# Replacing residues in a minibinder against a secreted Thermomonosporaceae protein

The target, a secreted protein from Thermomonosporaceae or possibly one domain of it: MNTGPVILIDVDGVLNPFTRPNRSYRRHRVSPDGVTFKLWLNAAHGRMLLELAEETGAELAWGSYWCDSANEWIAPRIGLPDPLPHVPIPRFPGEVAGGTLGAWKARHVADWAAGRPFVWFEDEPDVAERLTDLLHVGPHLLVSVNPLKGLLEGHLDRARAWLTALRADPSESGAS

The starting binder, of 71 residues: GYLDLLEENVIKIVKANKPKEEQLDEAVIKAIQQILGDDVTFEKAKAIADELKAKFKKESGGIDLLDFIRR

The two are predicted to dock like this:
């Protein structure tokens, strides 16, 4: 549903933490543009995200600077069989007075979402502050992920609770 | 390309570590080694860091990467 909620997924710091947080993570070599990156990825994350999307009716999308490259290099390694849509995040322009990479991402996420409700798994601390400043952002939940630990079930539980509450009919709460 | 992805990761890691100003250049090099793997020597990572700084400066209209990270 074009107006339905979206689950936005960052890669670095979320699916690919800076260190190996536990033995569920395996080392993967990926080679965008012929340069090998070594990532820590957890193959269970794709199933967990798909289950969340199915349970809540939300659409999955990349909210990551990887953009469409996540479909080739990340998705297969975490068990996401089909390509996801992605937020087009242009190259950082460099002329950003007082700005940050997080602010740049947040602006483009908000523009892409176009008022749709969204949950975003993101590790940068100032993204939430920047989203609050944007006039055109709809209802949203930023689930802040510790980049040394990556995505945890608790983050998915928060997203599920929020998305479920968003879909609930408030008129039924008066009957109970 | 890969330099764009490397750029984002380097900035995130270096900012998270909050190195002292005089250690910032080394922190960028170490972040590159962390991202690309242990088999990348310090010397090779330094060369990649120089390439990254040049790219950032050219594409940002003259902004120095280390100055950007400091902010």
């Amino acid at each position: 549903m074009n107006t339905g909620p979206v689950i936005l997924i960052d890669v670095d710091g979320v699916l690919n933490p800076f260190t190996r947080p536990n033995r569920s993570y395996r080392r993967h070599r990926v080679s965008p543009d012929g340069v090998t990156f070594k990532l820590w990825l957890n193959a269970a994350h794709g199933r967990m995200l798909l289950e969340l999307a199915e349970e809540t009716g939300a659409e999955l999308a990349w909210g990551s600077y990887w953009c469409d490259s996540a479909n080739e290099w990340i998705a297969p390694r975490i068990g996401l069989p089909d390509p996801l849509p992605h937020v087009p995040i242009p190259r950082f322009p460099g002329e950003v007075a007082g700005g940050t990479l997080g602010a740049w991402k947040a602006r483009h996420v908000a523009d892409w979402a176009a008022g749709r409700p969204f949950v975003w798994f993101e590790d940068e601390p100032d993204v939430a502050e920047r989203l609050t400043d944007l006039l055109h952002v709809g209802p949203h939940l930023l689930v802040s992920v510790n980049p040394l630990k990556g995505l945890l079930e608790g983050h998915l539980d928060r997203a599920r609770a929020w998305l479920t509450a968003l879909r609930a009919d408030p008129s039924e709460s008066g009957a109970s | 390309g890969y330099l764009d992805l490397l750029e984002e990761n380097v900035i995130k890691i270096v900012k998270a570590n909050k190195p002292k100003e005089e250690q910032l250049d080394e922190a960028v090099i170490k972040a590159i080694q962390q991202i690309l793997g242990d088999d990348v020597t310090f010397e090779k990572a330094k060369a990649i860091a120089d390439e990254l700084k040049a790219k950032f400066k050219k594409e940002s209209g003259g902004i120095d990467l280390l100055d950007f990270i400091r902010r």

The site on the target was built largely from loops. It included an acidic cluster (Asp10, Asp12, Asp123 and Glu124) near Lys105, exposed aromatics (Phe18, Phe37, Tyr65, Trp66 and Phe92), and a loop carrying Arg91. The binder laid its first helix across this surface, with its second helix beside the target's Phe37 and Lys38.

All structures and binding effects described here were computed, not measured. Each round altered the baseline, meaning the best binder so far.

## Round 1: Glu8Asp and Ile35His

Glutamate 8 was changed to aspartate and isoleucine 35 to histidine. Glu8 had touched the target's Tyr65 and paired with Lys105, close to Asp10 and Asp12. Ile35 had rested on the target's Phe37, with a backbone hydrogen bond to Lys38.

The variant was predicted to bind more weakly than the baseline, and no reliable pose emerged. Aspartate may have fallen short of Lys105, or histidine may have been too polar for Phe37.

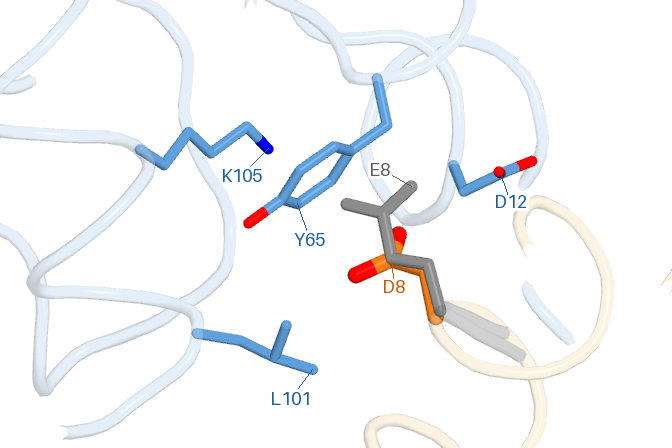
Glu8Asp beside the target's Asp12, Tyr65, Leu101 and Lys105, with the old side chain gray, the new one orange and target residues blue. In every panel, a dashed line is a polar contact in that particular model; the text follows the consensus of the predictions, so the two can differ.

## Round 2: Leu36Trp and Asp39Ser

Leucine 36, which lay against the target's Phe37, became tryptophan. Aspartate 39, salt-bridged to the target's Lys38, became serine.

With these introduced, the model gave much looser binding and no dependable placement. A bulky indole and a lost charge pair were both plausible causes.

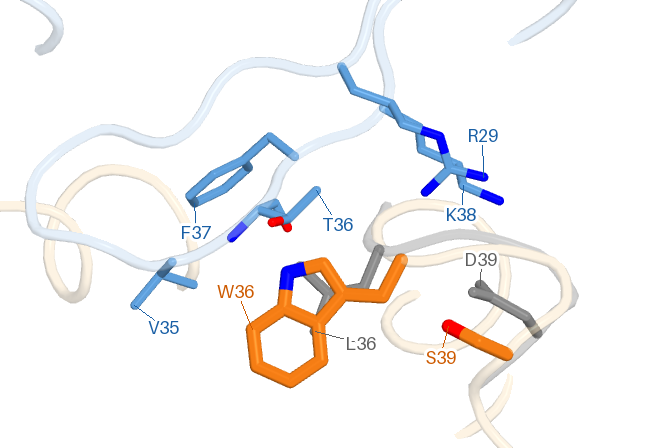
Leu36Trp and Asp39Ser with the target's Arg29, Val35, Thr36, Phe37 and Lys38.

## Round 3: Leu36Glu and Lys55Gln

Leucine 36 went to glutamate and lysine 55 to glutamine. The leucine had covered the target's Phe37, while the lysine sat near the similarly charged Arg91.

Predicted binding afterwards was weaker, and the pose was uncertain. Any relief of repulsion may have been outweighed by placing a carboxylate against an aromatic ring.

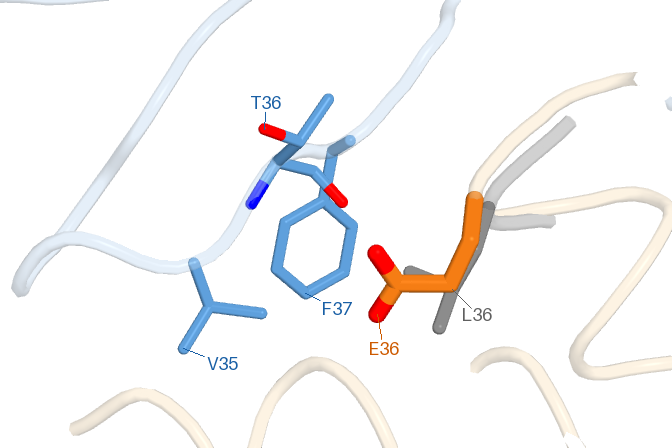
Leu36Glu with the target's Val35, Thr36 and Phe37.

## Round 4: Leu6Glu and Lys12Glu

Leucine 6 and lysine 12 each became glutamate. Leu6 had only grazed the target's Phe37. Lys12, though near the target's Lys105, had formed salt bridges with Asp10 and Asp123 and a hydrogen bond to the Asp12 backbone.

Under these replacements, computed binding was far worse, with no trustworthy pose. Reversing a charge inside the acidic cluster was the likelier culprit, although it was not tested alone.

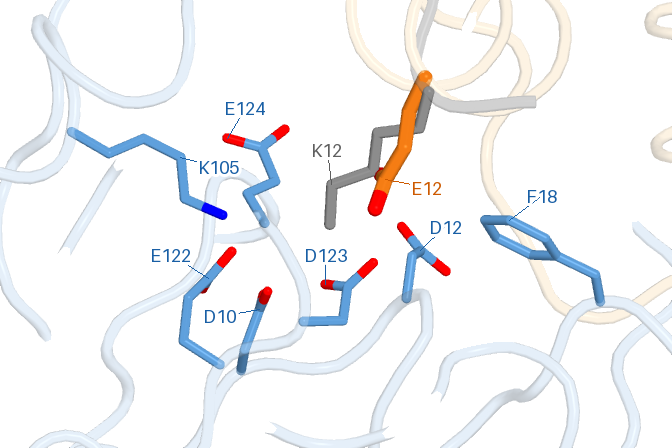
Lys12Glu, laid onto the earlier design's pose, among the target's Asp10, Asp12, Phe18, Lys105, Glu122, Asp123 and Glu124.

## Round 5: Leu5Met and Ile63Asp

Leucine 5 was changed to methionine and isoleucine 63 to aspartate. Leu5 had nestled among the target's Pro32, Phe37 and Trp66, and Ile63 had touched its Gly94.

This variant was expected to bind much more weakly, and the model could not place it with confidence. Methionine is more flexible than leucine and aspartate gives up nonpolar contact, so either could have contributed.

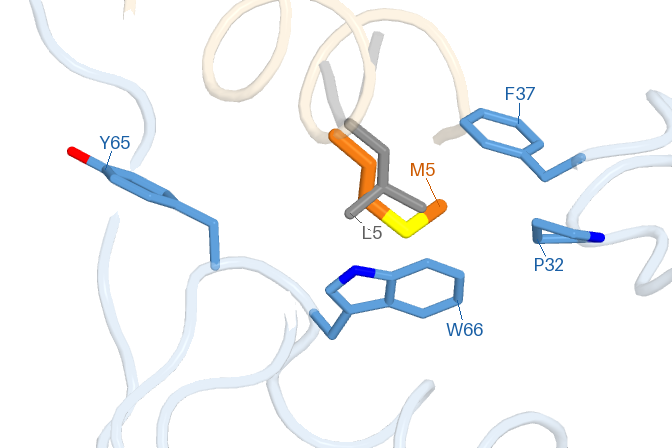
Leu5Met with the target's Pro32, Phe37, Tyr65 and Trp66.

## Round 6: Gly1Ser and Asp4Gln

Glycine 1 became serine and aspartate 4 became glutamine. The Gly1 backbone had hydrogen-bonded to the target's Asp33, and Asp4 had paired with its Arg91.

With the pair introduced, predicted binding was much tighter, and this became the baseline. Gln4 lay against the target's Tyr65 and Arg91 and hydrogen-bonded to the Pro90 backbone, while Ser1 only brushed Asp33 and Arg91. The binder's Tyr2 also gained packing against the target's Asp33, and its Lys12 against Phe18, while its Ile63 left Gly94. The longer, neutral amide probably fitted better than aspartate, though serine may have shared the credit.

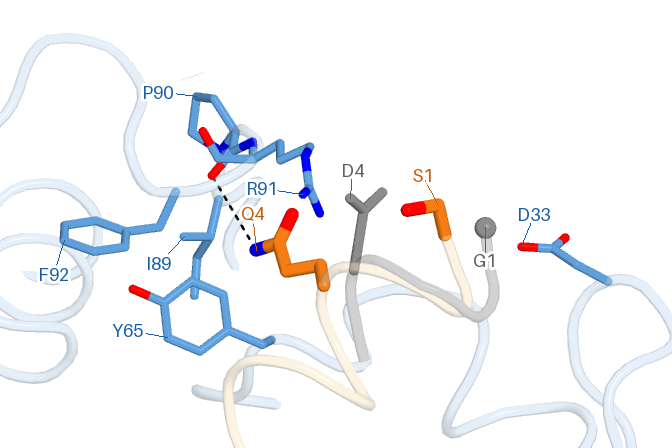
Asp4Gln and Gly1Ser with the target's Asp33, Tyr65, Ile89, Pro90, Arg91 and Phe92.

## Round 7: Gln4Glu and Leu36Ile

Glutamine 4 went to glutamate and leucine 36 to isoleucine. Gln4 had engaged the target's Tyr65, Pro90 and Arg91, and Leu36 its Phe37.

Modelled binding after this was much weaker. Glu4 formed a salt bridge with Arg91 but lost Tyr65 and Pro90, as a carboxylate cannot donate a hydrogen bond to a backbone carbonyl. Ile36 came off Phe37, as did the binder's Leu6, and the binder's Asp39 lost the target's Lys38. The new charge pair apparently could not offset these losses.

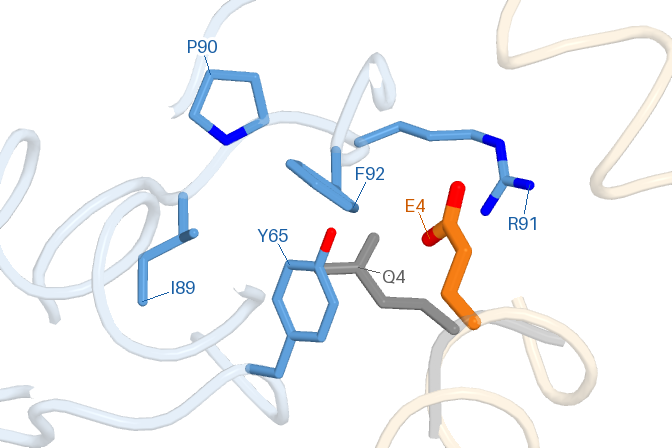
Gln4Glu with the target's Tyr65, Ile89, Pro90, Arg91 and Phe92.

## Round 8: Leu3Glu and Gly37Glu

Leucine 3 and glycine 37 each became glutamate. They had made only glancing contact with the target's Arg91 and Lys38, respectively.

Under these replacements, predicted binding was essentially unaffected, and the baseline stayed. Glu3 found no stable partner, while Glu37 met the target's Thr36 through packing and a backbone hydrogen bond. The binder's Gln33 and Leu36 gained backbone hydrogen bonds to the target's Lys38, and a salt bridge from binder Asp38 to target Arg29 replaced that from Asp39 to Lys38. This looked like an even trade.

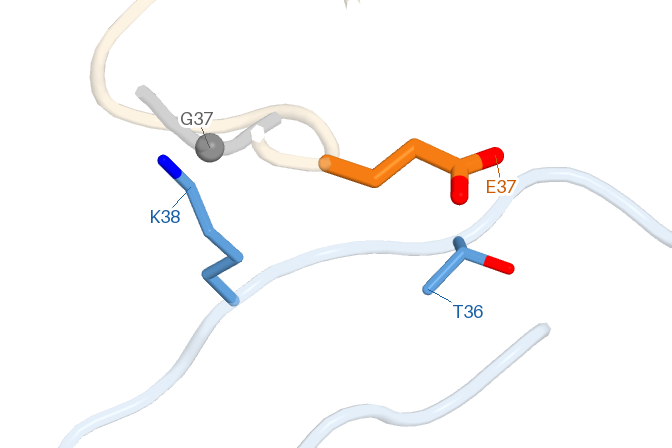
Gly37Glu with the target's Thr36 and Lys38.

## Round 9: Lys12Ser and Gly37Gln

Lysine 12 was changed to serine and glycine 37 to glutamine. Lys12 had reached the target's acidic cluster and Phe18, whereas Gly37 had just skimmed its Lys38.

The variant was predicted to bind far more weakly. Ser12 kept only Phe18. Gln37 met the target's Thr36 just as Glu37 had in round 8, which pointed to the missing lysine as the main cause.

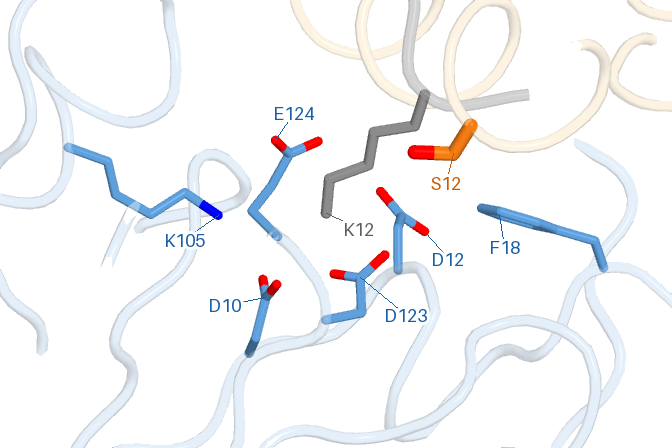
Lys12Ser with the target's Asp10, Asp12, Phe18, Lys105, Asp123 and Glu124.

## Round 10: Leu5Lys and Glu8Ala

Leucine 5 became lysine and glutamate 8 became alanine. Leu5 had contacted the target's Pro32, Phe37, Tyr65 and Trp66. Glu8 had touched its Tyr65 and Leu101, near Asp10 and Asp12.

With these introduced, the model gave looser binding. Lys5 lost Tyr65 but hydrogen-bonded to the target's Ser69, Ala8 retained only Tyr65, and the binder's Lys12 gained a salt bridge to the target's Glu122. A charge among aromatics and reduced packing may have cost more than these gains were worth.

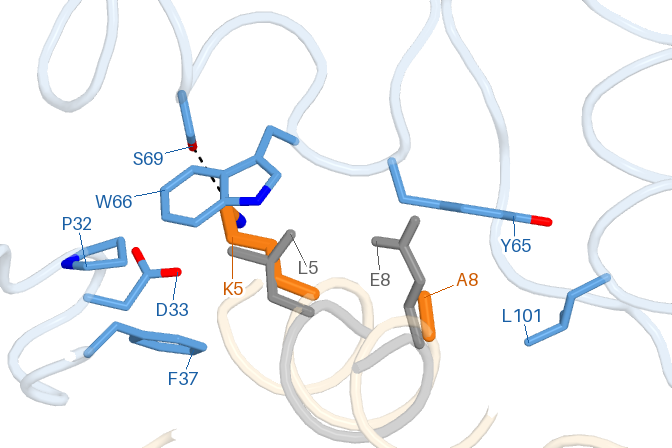
Leu5Lys and Glu8Ala with the target's Pro32, Asp33, Phe37, Tyr65, Trp66, Ser69 and Leu101.

## Round 11: Leu6Val and Glu7Ile

Leucine 6, resting on the target's Phe37, went to valine. Glutamate 7, paired with the target's Arg91, went to isoleucine.

Computed binding afterwards was weaker. Val6 still touched Phe37, although the binder's Leu36 no longer did, and Ile7 scarcely reached the target's Phe92. The lost salt bridge may have mattered, as may valine's poorer helix propensity.

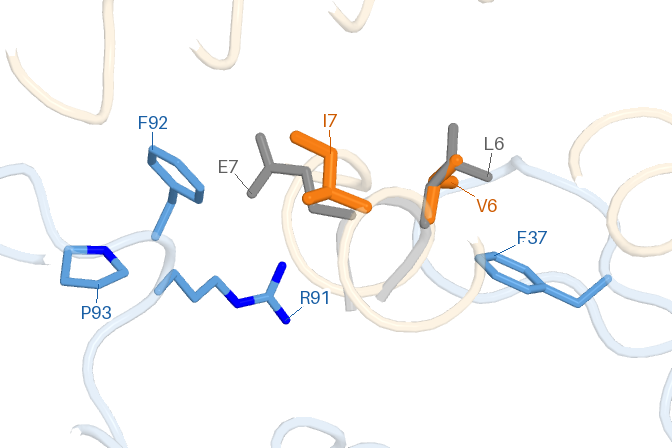
Glu7Ile and Leu6Val with the target's Phe37, Arg91, Phe92 and Pro93.

## Round 12: Gln4Met and Lys12Tyr

Glutamine 4 became methionine and lysine 12 became tyrosine. Gln4 had hydrogen-bonded to the target's Pro90, and Lys12 had bridged its Asp10 and Asp123.

Under this pair, predicted binding was far worse. Met4 still touched the target's Tyr65 and Arg91, and Tyr12 lay against Phe18, Asp123 and Glu124, but the hydrogen bonds and salt bridges were gone. Packing alone seemed a poor substitute.

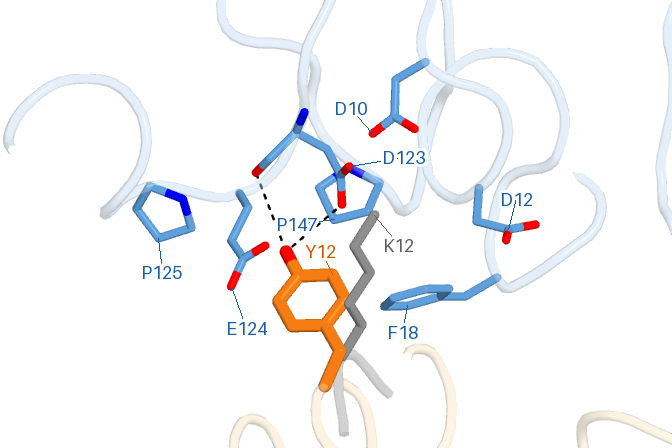
Lys12Tyr with the target's Asp10, Asp12, Phe18, Asp123, Glu124, Pro125 and Pro147.

## Round 13: Leu3Asp and Phe56Val

Leucine 3 was changed to aspartate and phenylalanine 56 to valine. Leu3 had brushed the target's Arg91, and Phe56 had no persistent target contact.

The variant was expected to bind on par with the baseline, which was retained. Asp3 formed a salt bridge with Arg91, and Val56 just grazed it. The binder's Glu7 and Glu59 already paired with that arginine in the starting design, so another acid may have had little to add.

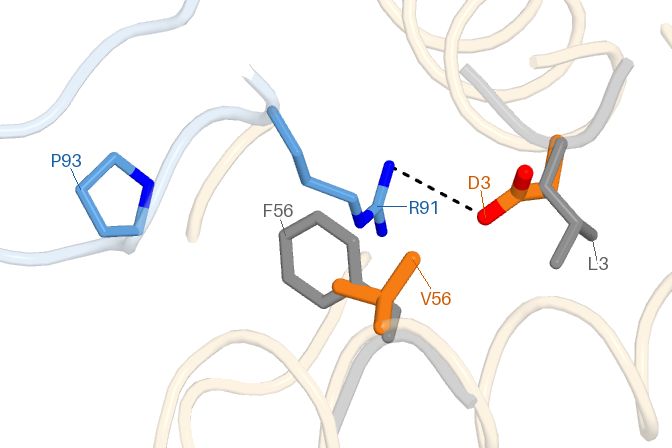
Leu3Asp and Phe56Val with the target's Arg91 and Pro93.

## Round 14: Leu6Gly and Leu36Val

Leucine 6 went to glycine and leucine 36 to valine. Both had leaned on the target's Phe37.

With these introduced, modelled binding was much looser, and no convincing pose remained. Shortening both side chains probably uncovered the ring, and glycine may also have destabilized the first helix.

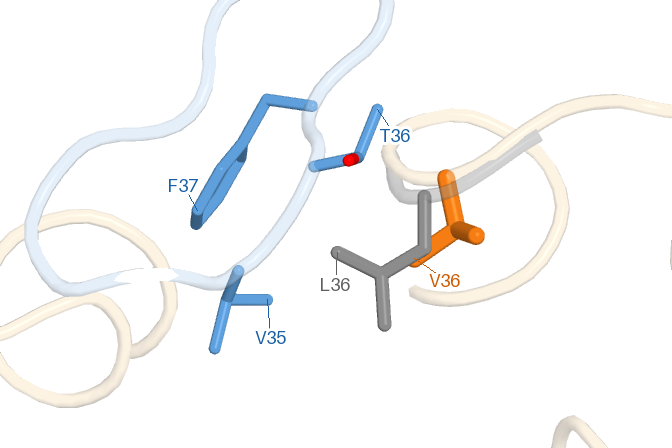
Leu36Val with the target's Val35, Thr36 and Phe37.

## Round 15: Tyr2Phe and Gln34Glu

Tyrosine 2 became phenylalanine and glutamine 34 became glutamate. Tyr2 had contacted the target's Asp33, Val35 and Phe37, and Gln34 had hydrogen-bonded to its Phe18 backbone.

Predicted binding afterwards was much weaker. Phe2 preserved the tyrosine's contacts, but Glu34 lost the hydrogen bond and only skimmed the target's Arg27, while the binder's Leu36 slipped off Phe37. The change at 34 seemed the likelier cause.

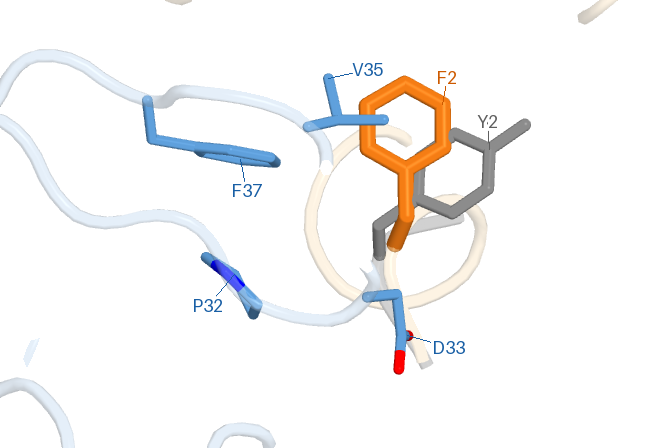
Tyr2Phe with the target's Pro32, Asp33, Val35 and Phe37.

## Round 16: Gln4Ile and Glu8Asp

Glutamine 4 was changed to isoleucine and glutamate 8 to aspartate. Both had touched the target's Tyr65, with Gln4 also reaching Pro90 and Arg91, and Glu8 reaching Leu101.

Under these replacements, computed binding was about the same, and the baseline stayed. However, the binder adopted a different pose, in which neither new residue held a target contact. The result therefore said little about their fit in the original pose.

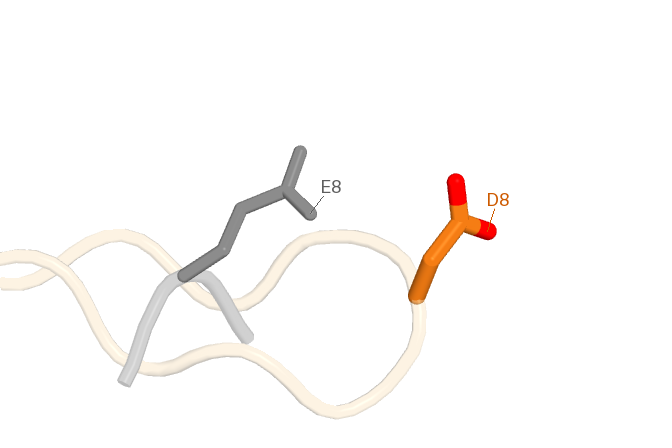
Glu8Asp with the old binder laid onto the new pose, where no target residue is close enough to be drawn.

## Round 17: Tyr2Ala and Ile35Val

Tyrosine 2 went to alanine and isoleucine 35 to valine. Tyr2 had touched the target's Asp33, Val35 and Phe37, with a backbone hydrogen bond to Asp33. Ile35 had met the target's Phe37 and the Lys38 backbone.

The variant was predicted to bind more strongly and became the baseline. Both smaller residues kept those contacts, and the binder's Ile63 regained the target's Gly94. Less bulk may have allowed closer seating, but the contacts did not really explain the gain.

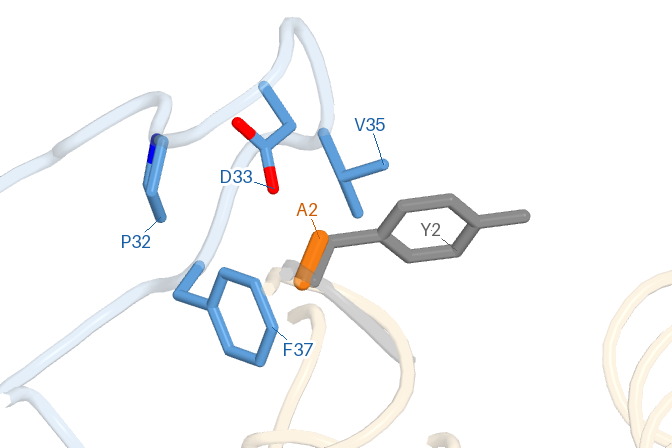
Tyr2Ala with the target's Pro32, Asp33, Val35 and Phe37.

## Round 18: Lys12Asp and Gln34Tyr

Lysine 12 became aspartate and glutamine 34 became tyrosine. Lys12 had paired with the target's Asp123 and bonded to its Asp12 backbone, while Gln34 had bonded to its Phe18 backbone.

With these introduced, the model gave much looser binding. Tyr34 lay against Phe18 and hydrogen-bonded to the target backbone from Pro17 to Thr19, but the binder's Leu36 lost the target's Phe37. The new aspartate faced the target's Asp123 and Glu124, and that repulsion probably dominated.

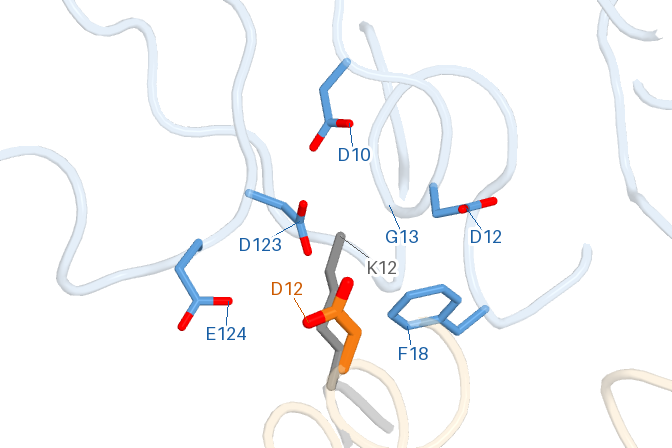
Lys12Asp with the target's Asp10, Asp12, Gly13, Phe18, Asp123 and Glu124.

## The final design and what the target wants

The best design came from round 17 and carried Gly1Ser, Tyr2Ala, Asp4Gln and Ile35Val. It had a confidently modelled interface and was predicted to bind far better than the starting binder.

Its sequence: SALQLLEENVIKIVKANKPKEEQLDEAVIKAIQQVLGDDVTFEKAKAIADELKAKFKKESGGIDLLDFIRR

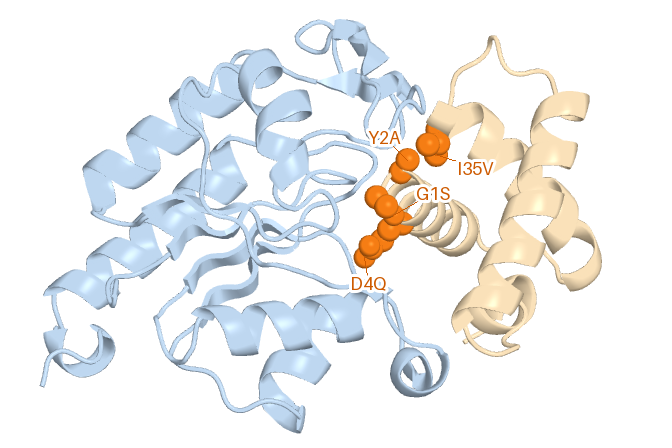
The final complex, with the target pale blue, the binder pale orange and side chains that differ from the start as orange spheres.

Replacements always came in pairs, so preferences at single positions remain inferences. The predictions most consistently favored lysine at binder position 12, facing the target's acidic cluster. Every variant with an acid, serine or tyrosine there fared far worse.

Around the target's Phe37, they favored nonpolar side chains, with leucine at binder positions 5, 6 and 36, valine at 35 and a small alanine at 2. Variants with charged residues at 5, 6 or 36 did worse, as did those with tryptophan or a β-branched residue at 36.

Glutamine was preferred over an acid at binder position 4, beside the target's Tyr65 and Arg91, although its hydrogen bond to Pro90 was absent from the final model. The best design also kept Gln34 bonded to the target's Phe18 backbone, Glu7 paired with Arg91, and Glu8 reaching Tyr65, Leu101 and Lys105. Binder positions 3, 37 and 56 appeared tolerant, but extra salt bridges at the rim brought no predicted gain.